# Designing a minibinder for a Roadblock/LC7 domain protein

The surface this binder covers runs from the target's N-terminal stretch, across a strand and its neighboring helices, to a long C-terminal tail. The target is a Roadblock/LC7 domain-containing protein from an Acidobacteriota bacterium, and the binder is an 86-residue design with three helices.

Target sequence: MPDFNMVIYEEDLIQLEKSLGGLQEEANARFVFLIDRSGQQLGCVGDTEALDTTSLSALTAGNVAATEGLAQLIGETNFASLFHEGKRDNLHITLINRDAILLVAFDERSSLGLVRLRVAQATETIGSTLAEISRRQKERRAGDNGGASPLPEITDEDIDSLFSD

Starting binder: SRRREKLKILISILARYIEYFLAHNLSEVPDNEQTRKNLSNLKFELFKVKKKGELPSPEELQRLKDRFKSTIAEAKAVVAAYEAAQ

The two are predicted to dock like this:
């Protein structure tokens, strides 16, 4: 039903990045990125400080969508993964639960074989974490016991005040 | 330090505002994908700043403030236009 309204809260991000951090360490990856099909960033660990992660997320989502179109043209349901081999860095991209896209970047300190192994081992855990987050969010929206307080309108003056000091 | 603690509080306030806006104000507006993406990416950037543990430069902080203002203003305009058409 309406997955377009899912909000990733800070607690969800912390939980996801715990799982992604384990994958990053075990795969000897430079960084690991998790996004949804629309390009929303779900989690990011590793050596990403110099990256434009907003652009990376949008391009990765577009890459997956284009590749799914290609698979359909040749009669495949989908491809199991995408691998982009670079001169120094490589990208391994796979789907989790058909809803999320996992990108693992690695160089010569790792290998495609190791990355494939660790991704396969991590997929169930990451998928279960995403499912739990989705379930919690649905309970928040439906429950009488949970709910955000109405938020007062925030003005430019309020924003200026928050940033002053 | 105190300045780091104040930054964390600021980011929490801004992120909570975005979270509420996404869940409640924008959820009823059709064709909201770009606005939702802009808000979500802004929130993710706020969390990246909080995670670093180092204070942003004055220029970085000013850019973050300006981006927050413009993104929120655009989101409010989208909601206001929809409500006016009802």
């Amino acid at each position: 039903m309406p997955d377009f309204n899912m909000v990733i809260y800070e607690e969800d991000l912390i939980q996801l990045e715990k799982s992604l951090g384990g994958l990053q360490e075990e795969a000897n990856a430079r960084f690991v990125f998790l996004i949804d099909r629309s390009g929303q960033q779900l989690g990011c660990v590793g050596d990403t400080e110099a990256l434009d992660t907003t652009s990376l997320s949008a391009l990765t989502a577009g890459n997956v969508a284009a590749t799914e179109g290609l698979a359909q043209l040749i009669g495949e349901t989908n491809f199991a993964s995408l691998f982009h081999e670079g001169k120094r860095d490589n990208l391994h991209i796979t789907l989790i639960n058909r809803d999320a896209i996992l990108l693992v970047a690695f160089d010569e300190r790792s290998s495609l074989g190791l990355v494939r192994l660790r991704v396969a081992q991590a997929t169930e855990t990451i998928g279960s974490t995403l499912a739990e987050i989705s379930r919690r969010q649905k309970e928040r929206r439906a429950g009488d016991n949970g709910g955000a307080s109405p938020l007062p309108e925030i003005t430019d003056e309020d924003i200026d005040s928050l940033f002053s000091d | 330090s105190r300045r780091r603690e104040k930054l964390k509080i600021l980011i929490s306030i801004l992120a909570r505002y975005i979270e509420y806006f996404l869940a409640h104000n924008l959820s009823e507006v059709p064709d909201n994908e770009q606005t939702r993406k802009n808000l979500s990416n802004l929130k993710f950037e706020l969390f990246k700043v909080k995670k670093k543990g180092e204070l942003p430069s004055p220029e970085e902080l000013q850019r973050l403030k300006d981006r927050f203002k413009s993104t929120i203003a655009e989101a409010k305009a989208v909601v206001a236009a929809y409500e006016a058409a009802q």

All structures and effects on binding here come from computer prediction, not laboratory testing. Each round makes one or more swaps in the binder and compares the result with the baseline, the best design so far.

## The target's two ends and its acidic residues

The binder's Leu14, in helix 1, rests against Phe163 in the target's tail. What is the expected outcome of Leu14Ala? Binding is probably unchanged. Alanine keeps no steady contact with the target, so this leucine appears dispensable.

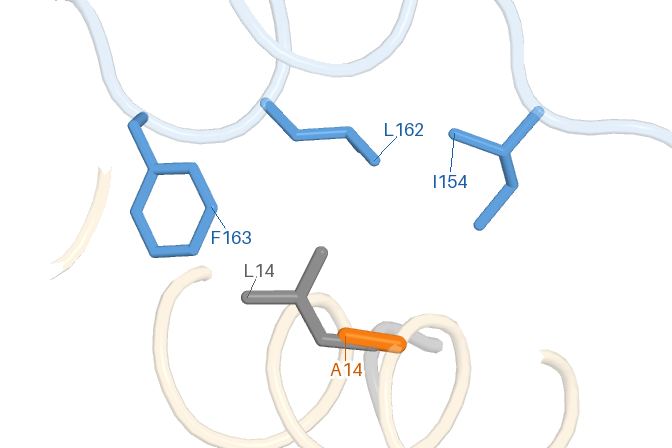
Leu14Ala near target Ile154, Leu162 and Phe163, with the old side chain gray, the new one orange and the target's residues blue. Here and below, any dashes link polar atoms that lie close in one sampled model; only those that persist from model to model count as bonds in the text.

Binder Leu22 lies against target Val7, while binder Glu33 grazes target Phe4. Is Leu22Ile+Glu33Trp predicted to strengthen or weaken binding? Neither; it stays about the same. Isoleucine preserves the Val7 contact and tryptophan reaches target Met1, perhaps too peripheral a partner to matter.

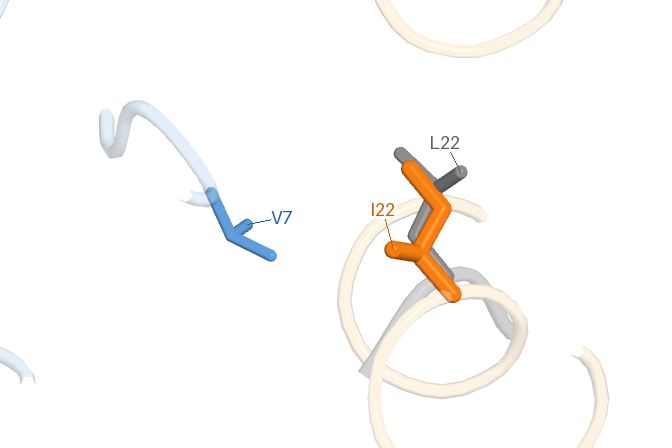
Leu22Ile beside target Val7.

The binder's Lys50 and Lys65 form salt bridges with target Glu10 and Asp160, and Lys65 also touches target Phe163. Is Lys50Gln+Lys65Gln harmful or helpful to the modelled complex? It is roughly neutral. The glutamines hydrogen-bond to the same acids and the Phe163 contact survives, suggesting that uncharged polar partners suffice.

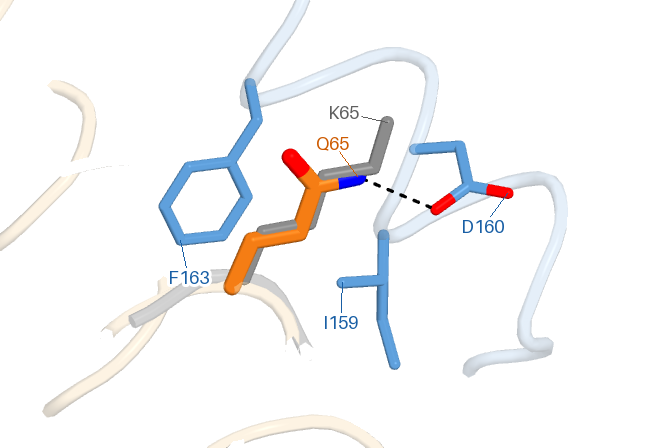
Lys65Gln with target Ile159, Asp160 and Phe163.

## Nonpolar contacts along the helices

Binder Leu10 nestles against Leu162 and Phe163 in the target's tail. What should we expect of Leu10Gly? Probably diminished binding. The variant cannot be placed on the target with confidence. Glycine removes the nonpolar side chain and tends to destabilize helices, and either effect could be responsible.

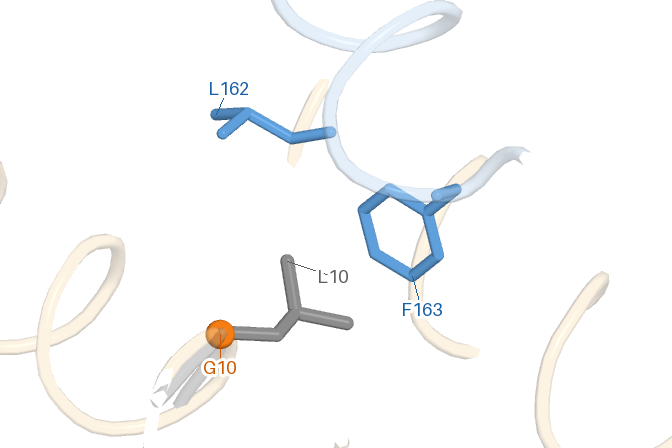
Leu10Gly, laid onto the earlier design's pose, with target Leu162 and Phe163.

In helix 2, binder Phe47 presses against target Glu10 and Leu13. Does Phe47Met strengthen or weaken predicted binding? It weakens it greatly, and no reliable binding arrangement emerges. Methionine is also nonpolar, so the site may need the breadth and rigidity of a ring.

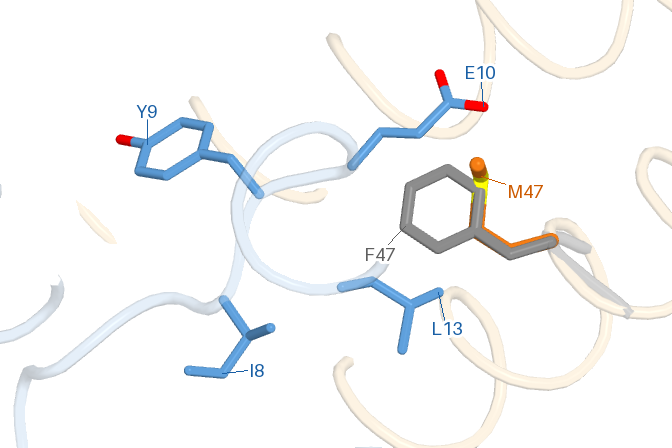
Phe47Met, laid onto the earlier design's pose, with target Ile8, Tyr9, Glu10 and Leu13.

The binder's Ile13 contacts target Leu162, and its Ile72 just brushes target Ile154. Would Ile13Val+Ile72Met harm or help the complex? Neither, by prediction. Valine still reaches Leu162 and methionine finds no lasting partner, so little seems to be gained or lost.

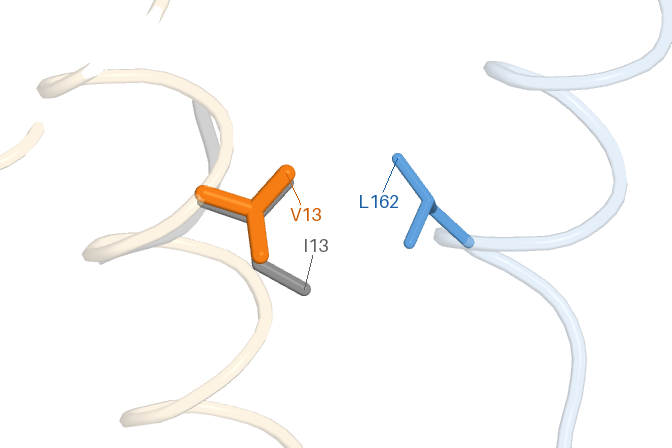
Ile13Val beside target Leu162.

## Around the target's N-terminal stretch

Binder Glu19 lies against target Val7 and Tyr9. Binder Arg36 touches target Phe4 and Asn5, hydrogen-bonding to the latter. What is the expected result of Glu19Lys+Arg36Phe? Probably no change in binding. Lys19 forms a salt bridge with target Asp144, Phe36 has no steady contact, and helix 1 trades some tail contacts for others. A paired result cannot tell us what either swap does alone.

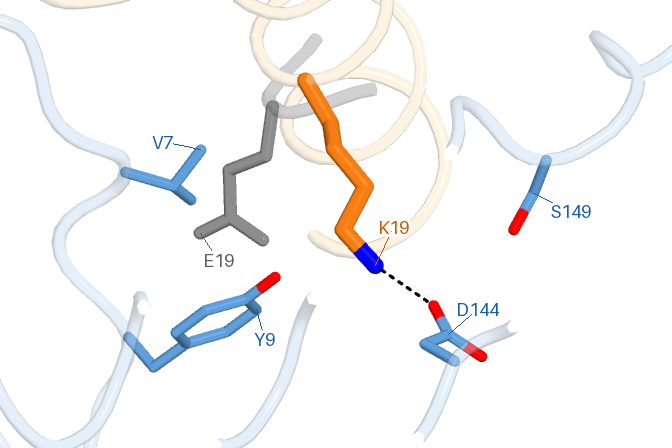
Glu19Lys, with the old binder laid onto the new pose, near target Val7, Tyr9, Asp144 and Ser149.

Binder Leu22 still sits against target Val7. Is Leu22Phe predicted to tighten or loosen binding? To loosen it. The ring touches target Asn5, Met6 and Val7, but binder Glu19 loses its contact with Val7. Since isoleucine was tolerated in an earlier pair, the larger ring may crowd its neighbors.

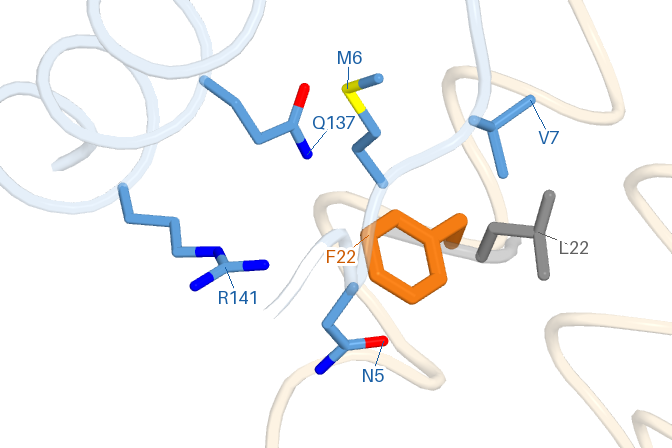
Leu22Phe with target Asn5, Met6, Val7, Gln137 and Arg141.

The binder's Ala23 and Glu33 only skim target Val7 and Phe4, respectively. Is Ala23Gly+Glu33Arg harmful or helpful? The prediction is roughly neutral. Neither new residue holds a steady contact, consistent with both positions lying at the fringe of this interface.

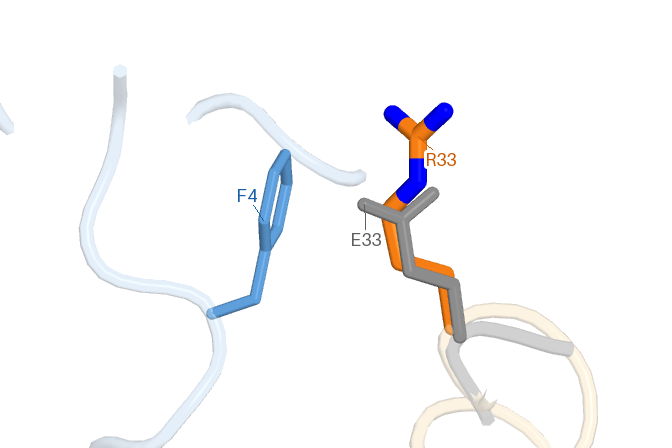
Glu33Arg near target Phe4.

Binder Tyr20 lies along Ser149, Pro150 and Leu151 of the target's tail. What outcome is expected for Tyr20Asp? Binding probably stays level. Aspartate still touches Leu151 and hydrogen-bonds to target Tyr9, while binder Glu19 gains a bond to the target's Glu10 backbone. These gains may offset losses that include the bond from binder Asn41 to target Gln41.

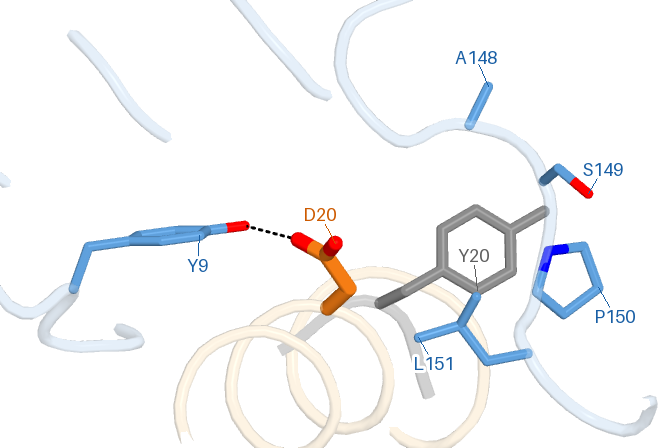
Tyr20Asp with target Tyr9, Ala148, Ser149, Pro150 and Leu151.

The baseline is still the starting design, with binder Arg36 against target Phe4 and Asn5. Does Arg36Phe alone strengthen or weaken binding? It is predicted to strengthen it, and this variant becomes the baseline. The ring settles against target Asn5, Met6 and Val7, a largely nonpolar stretch that plausibly suits it better than a charge. In hindsight, Glu19Lys seems to have cancelled this benefit in the earlier pair.

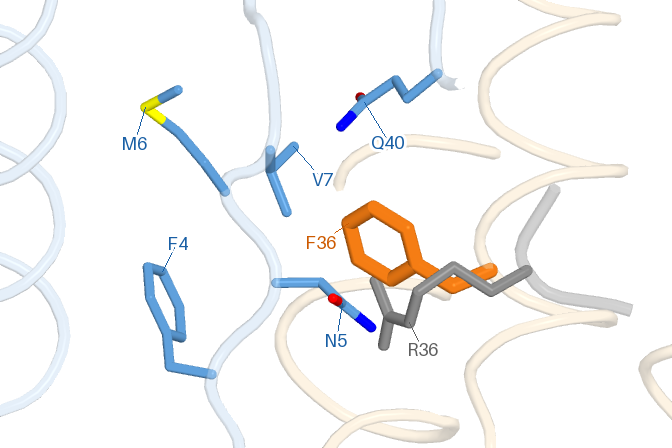
Arg36Phe with target Phe4, Asn5, Met6, Val7 and Gln40.

## The target's Ser38 loop and the binder's first helix

Binder Lys37 hydrogen-bonds to the backbone of target Ser38 and leans on target Gly39. Does Lys37Arg harm or help the modelled complex? It helps, and joins the baseline. Arginine only grazes those residues, so its own contacts do not explain the gain. The binder shifts, however: its Lys6 and Ile9 now meet target Leu162, while some other helix 1 contacts disappear.

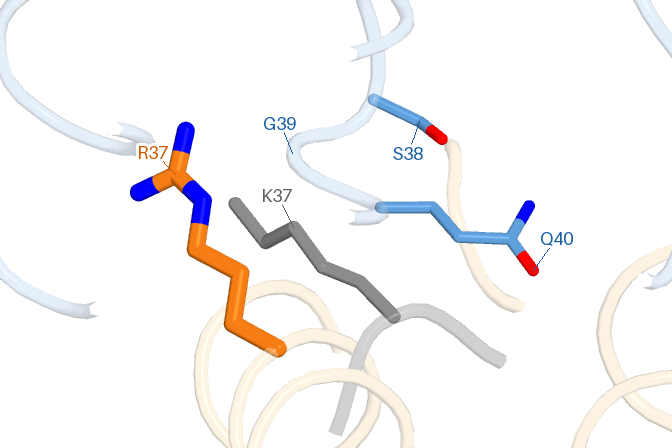
Lys37Arg with target Ser38, Gly39 and Gln40.

In this baseline, binder Tyr17 rests on target Leu151 and Pro152, and binder Ile18 on target Val7. What is expected from Tyr17Phe+Ile18Met? Probably improved binding, so both swaps are carried forward. Each keeps its partners, while binder Arg16 gains contact with Leu151 and binder Ser40 hydrogen-bonds to target Gln40. Shedding a hydroxyl may suit the nonpolar tail, or flexible methionine may fit Val7 better; their contributions cannot be separated.

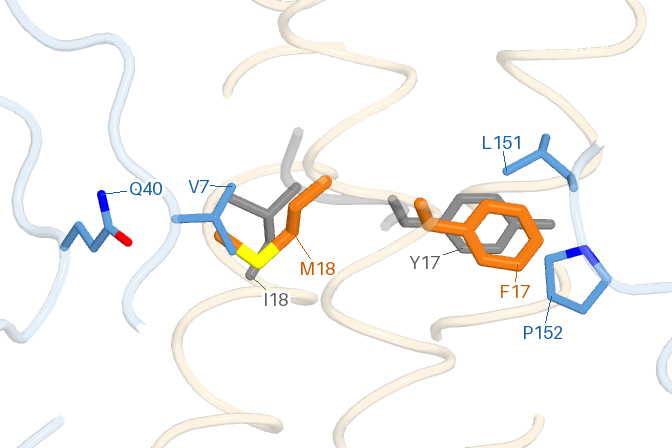
Tyr17Phe+Ile18Met with target Val7, Gln40, Leu151 and Pro152.

Binder Glu19 now touches target Val7, hydrogen-bonds to target Tyr9 and forms salt bridges with target Arg140 and Arg141. Is Glu19Ile predicted to strengthen or weaken binding? To weaken it sharply. The binder moves, placing isoleucine against target Leu13, Leu16 and Ile133, and binder Arg16 loses its hold on target Ser149. The new nonpolar contacts apparently cannot replace the polar network, which fits the suspected cost of lysine here.

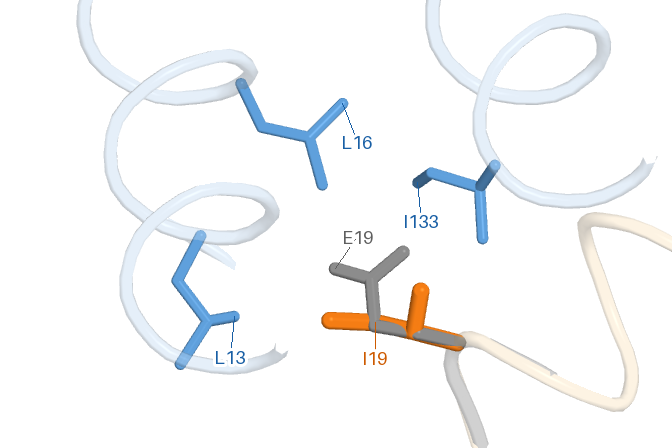
Glu19Ile, with the old binder laid onto the new pose, near target Leu13, Leu16 and Ile133.

## The face of the binder's second helix

Binder Glu28, in a loop, has no steady partner, while binder Asn41 hydrogen-bonds to target Gln41 and touches target Thr54. Is Glu28Arg+Asn41Met helpful or harmful? It is predicted to be harmful. Arginine hardly reaches target Asp3. Methionine keeps Thr54 but loses the Gln41 bond, and the bond from binder Lys48 to target Thr53 also goes. Either swap could be responsible.

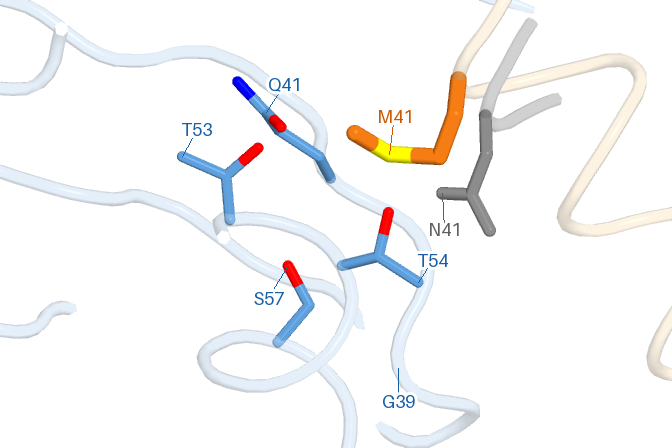
Asn41Met with target Gly39, Gln41, Thr53, Thr54 and Ser57.

What is the expected outcome of Asn41Gln alone, which lengthens the binder side chain facing target Gln41 and Thr54 by one carbon? Probably diminished binding. The same Gln41 and Thr53 bonds vanish, and binder Phe44 leaves target Gly43 and Cys44 for other partners. Earlier variants lost the Gln41 bond without a predicted penalty, so the likelier problem is that longer side chains disturb the neighboring fit.

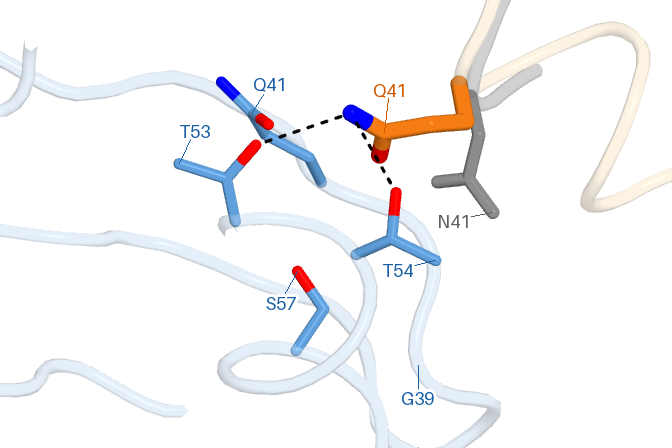
Asn41Gln with target Gly39, Gln41, Thr53, Thr54 and Ser57.

Binder Arg37 lightly touches target Ser38, and binder Phe47 sits against target Tyr9, Glu10 and Leu13. Does Arg37Lys+Phe47Arg strengthen or weaken predicted binding? It weakens it. Lysine regains the Ser38 backbone bond, and Arg47 forms salt bridges with target Glu10 and Glu17 while touching Leu13, but binder Arg16 loses target Ser149 and Leu151. Because the pair both undoes an earlier gain and removes the ring, the loss cannot be pinned on Phe47Arg.

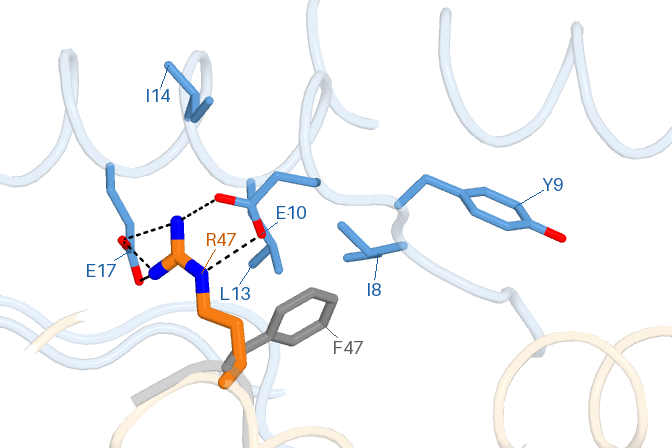
Phe47Arg with target Ile8, Tyr9, Glu10, Leu13, Ile14 and Glu17.

## The complex as a whole

The best design carries Tyr17Phe+Ile18Met+Arg36Phe+Lys37Arg. It is predicted to bind far better than the starting design, with a confidently modelled interface.

Final binder: SRRREKLKILISILARFMEYFLAHNLSEVPDNEQTFRNLSNLKFELFKVKKKGELPSPEELQRLKDRFKSTIAEAKAVVAAYEAAQ

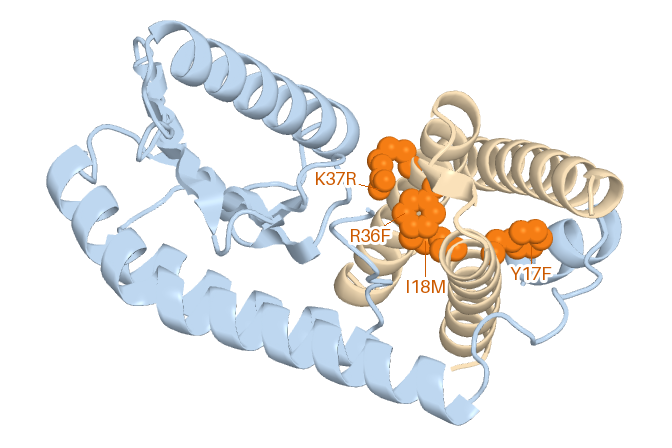
The whole final complex, with the target pale blue, the binder pale orange and the side chains that differ from the start as orange spheres.

Along helix 2, the predictions favor a ring at binder position 47, against target Tyr9, Glu10 and Leu13, and a short polar asparagine at position 41. Binder Phe44 covers the target's strand at Gly43 and Cys44, though it was never swapped. Phenylalanine is preferred at binder position 36 and arginine at 37, but neither is among the final model's main contacts, so their benefit may be indirect.

Along helix 1, the predictions favor leucine at position 10 against target Leu162 and Phe163, and glutamate at 19 facing target Tyr9, Arg140 and Arg141. Binder Phe17 and Met18 are favored as a pair, offering nonpolar surface to target Leu151, Pro152 and Val7. Position 22 appears to suit a medium-sized aliphatic side chain. Binder positions 14, 20 and 33 look forgiving, and uncharged polar groups can serve at 50 and 65.

The predictions argue against glycine at binder position 10, isoleucine at 19, phenylalanine at 22, longer side chains at 41 and methionine at 47. They also caution against judging a swap by its new contacts alone, since those can come at the expense of the surrounding fit.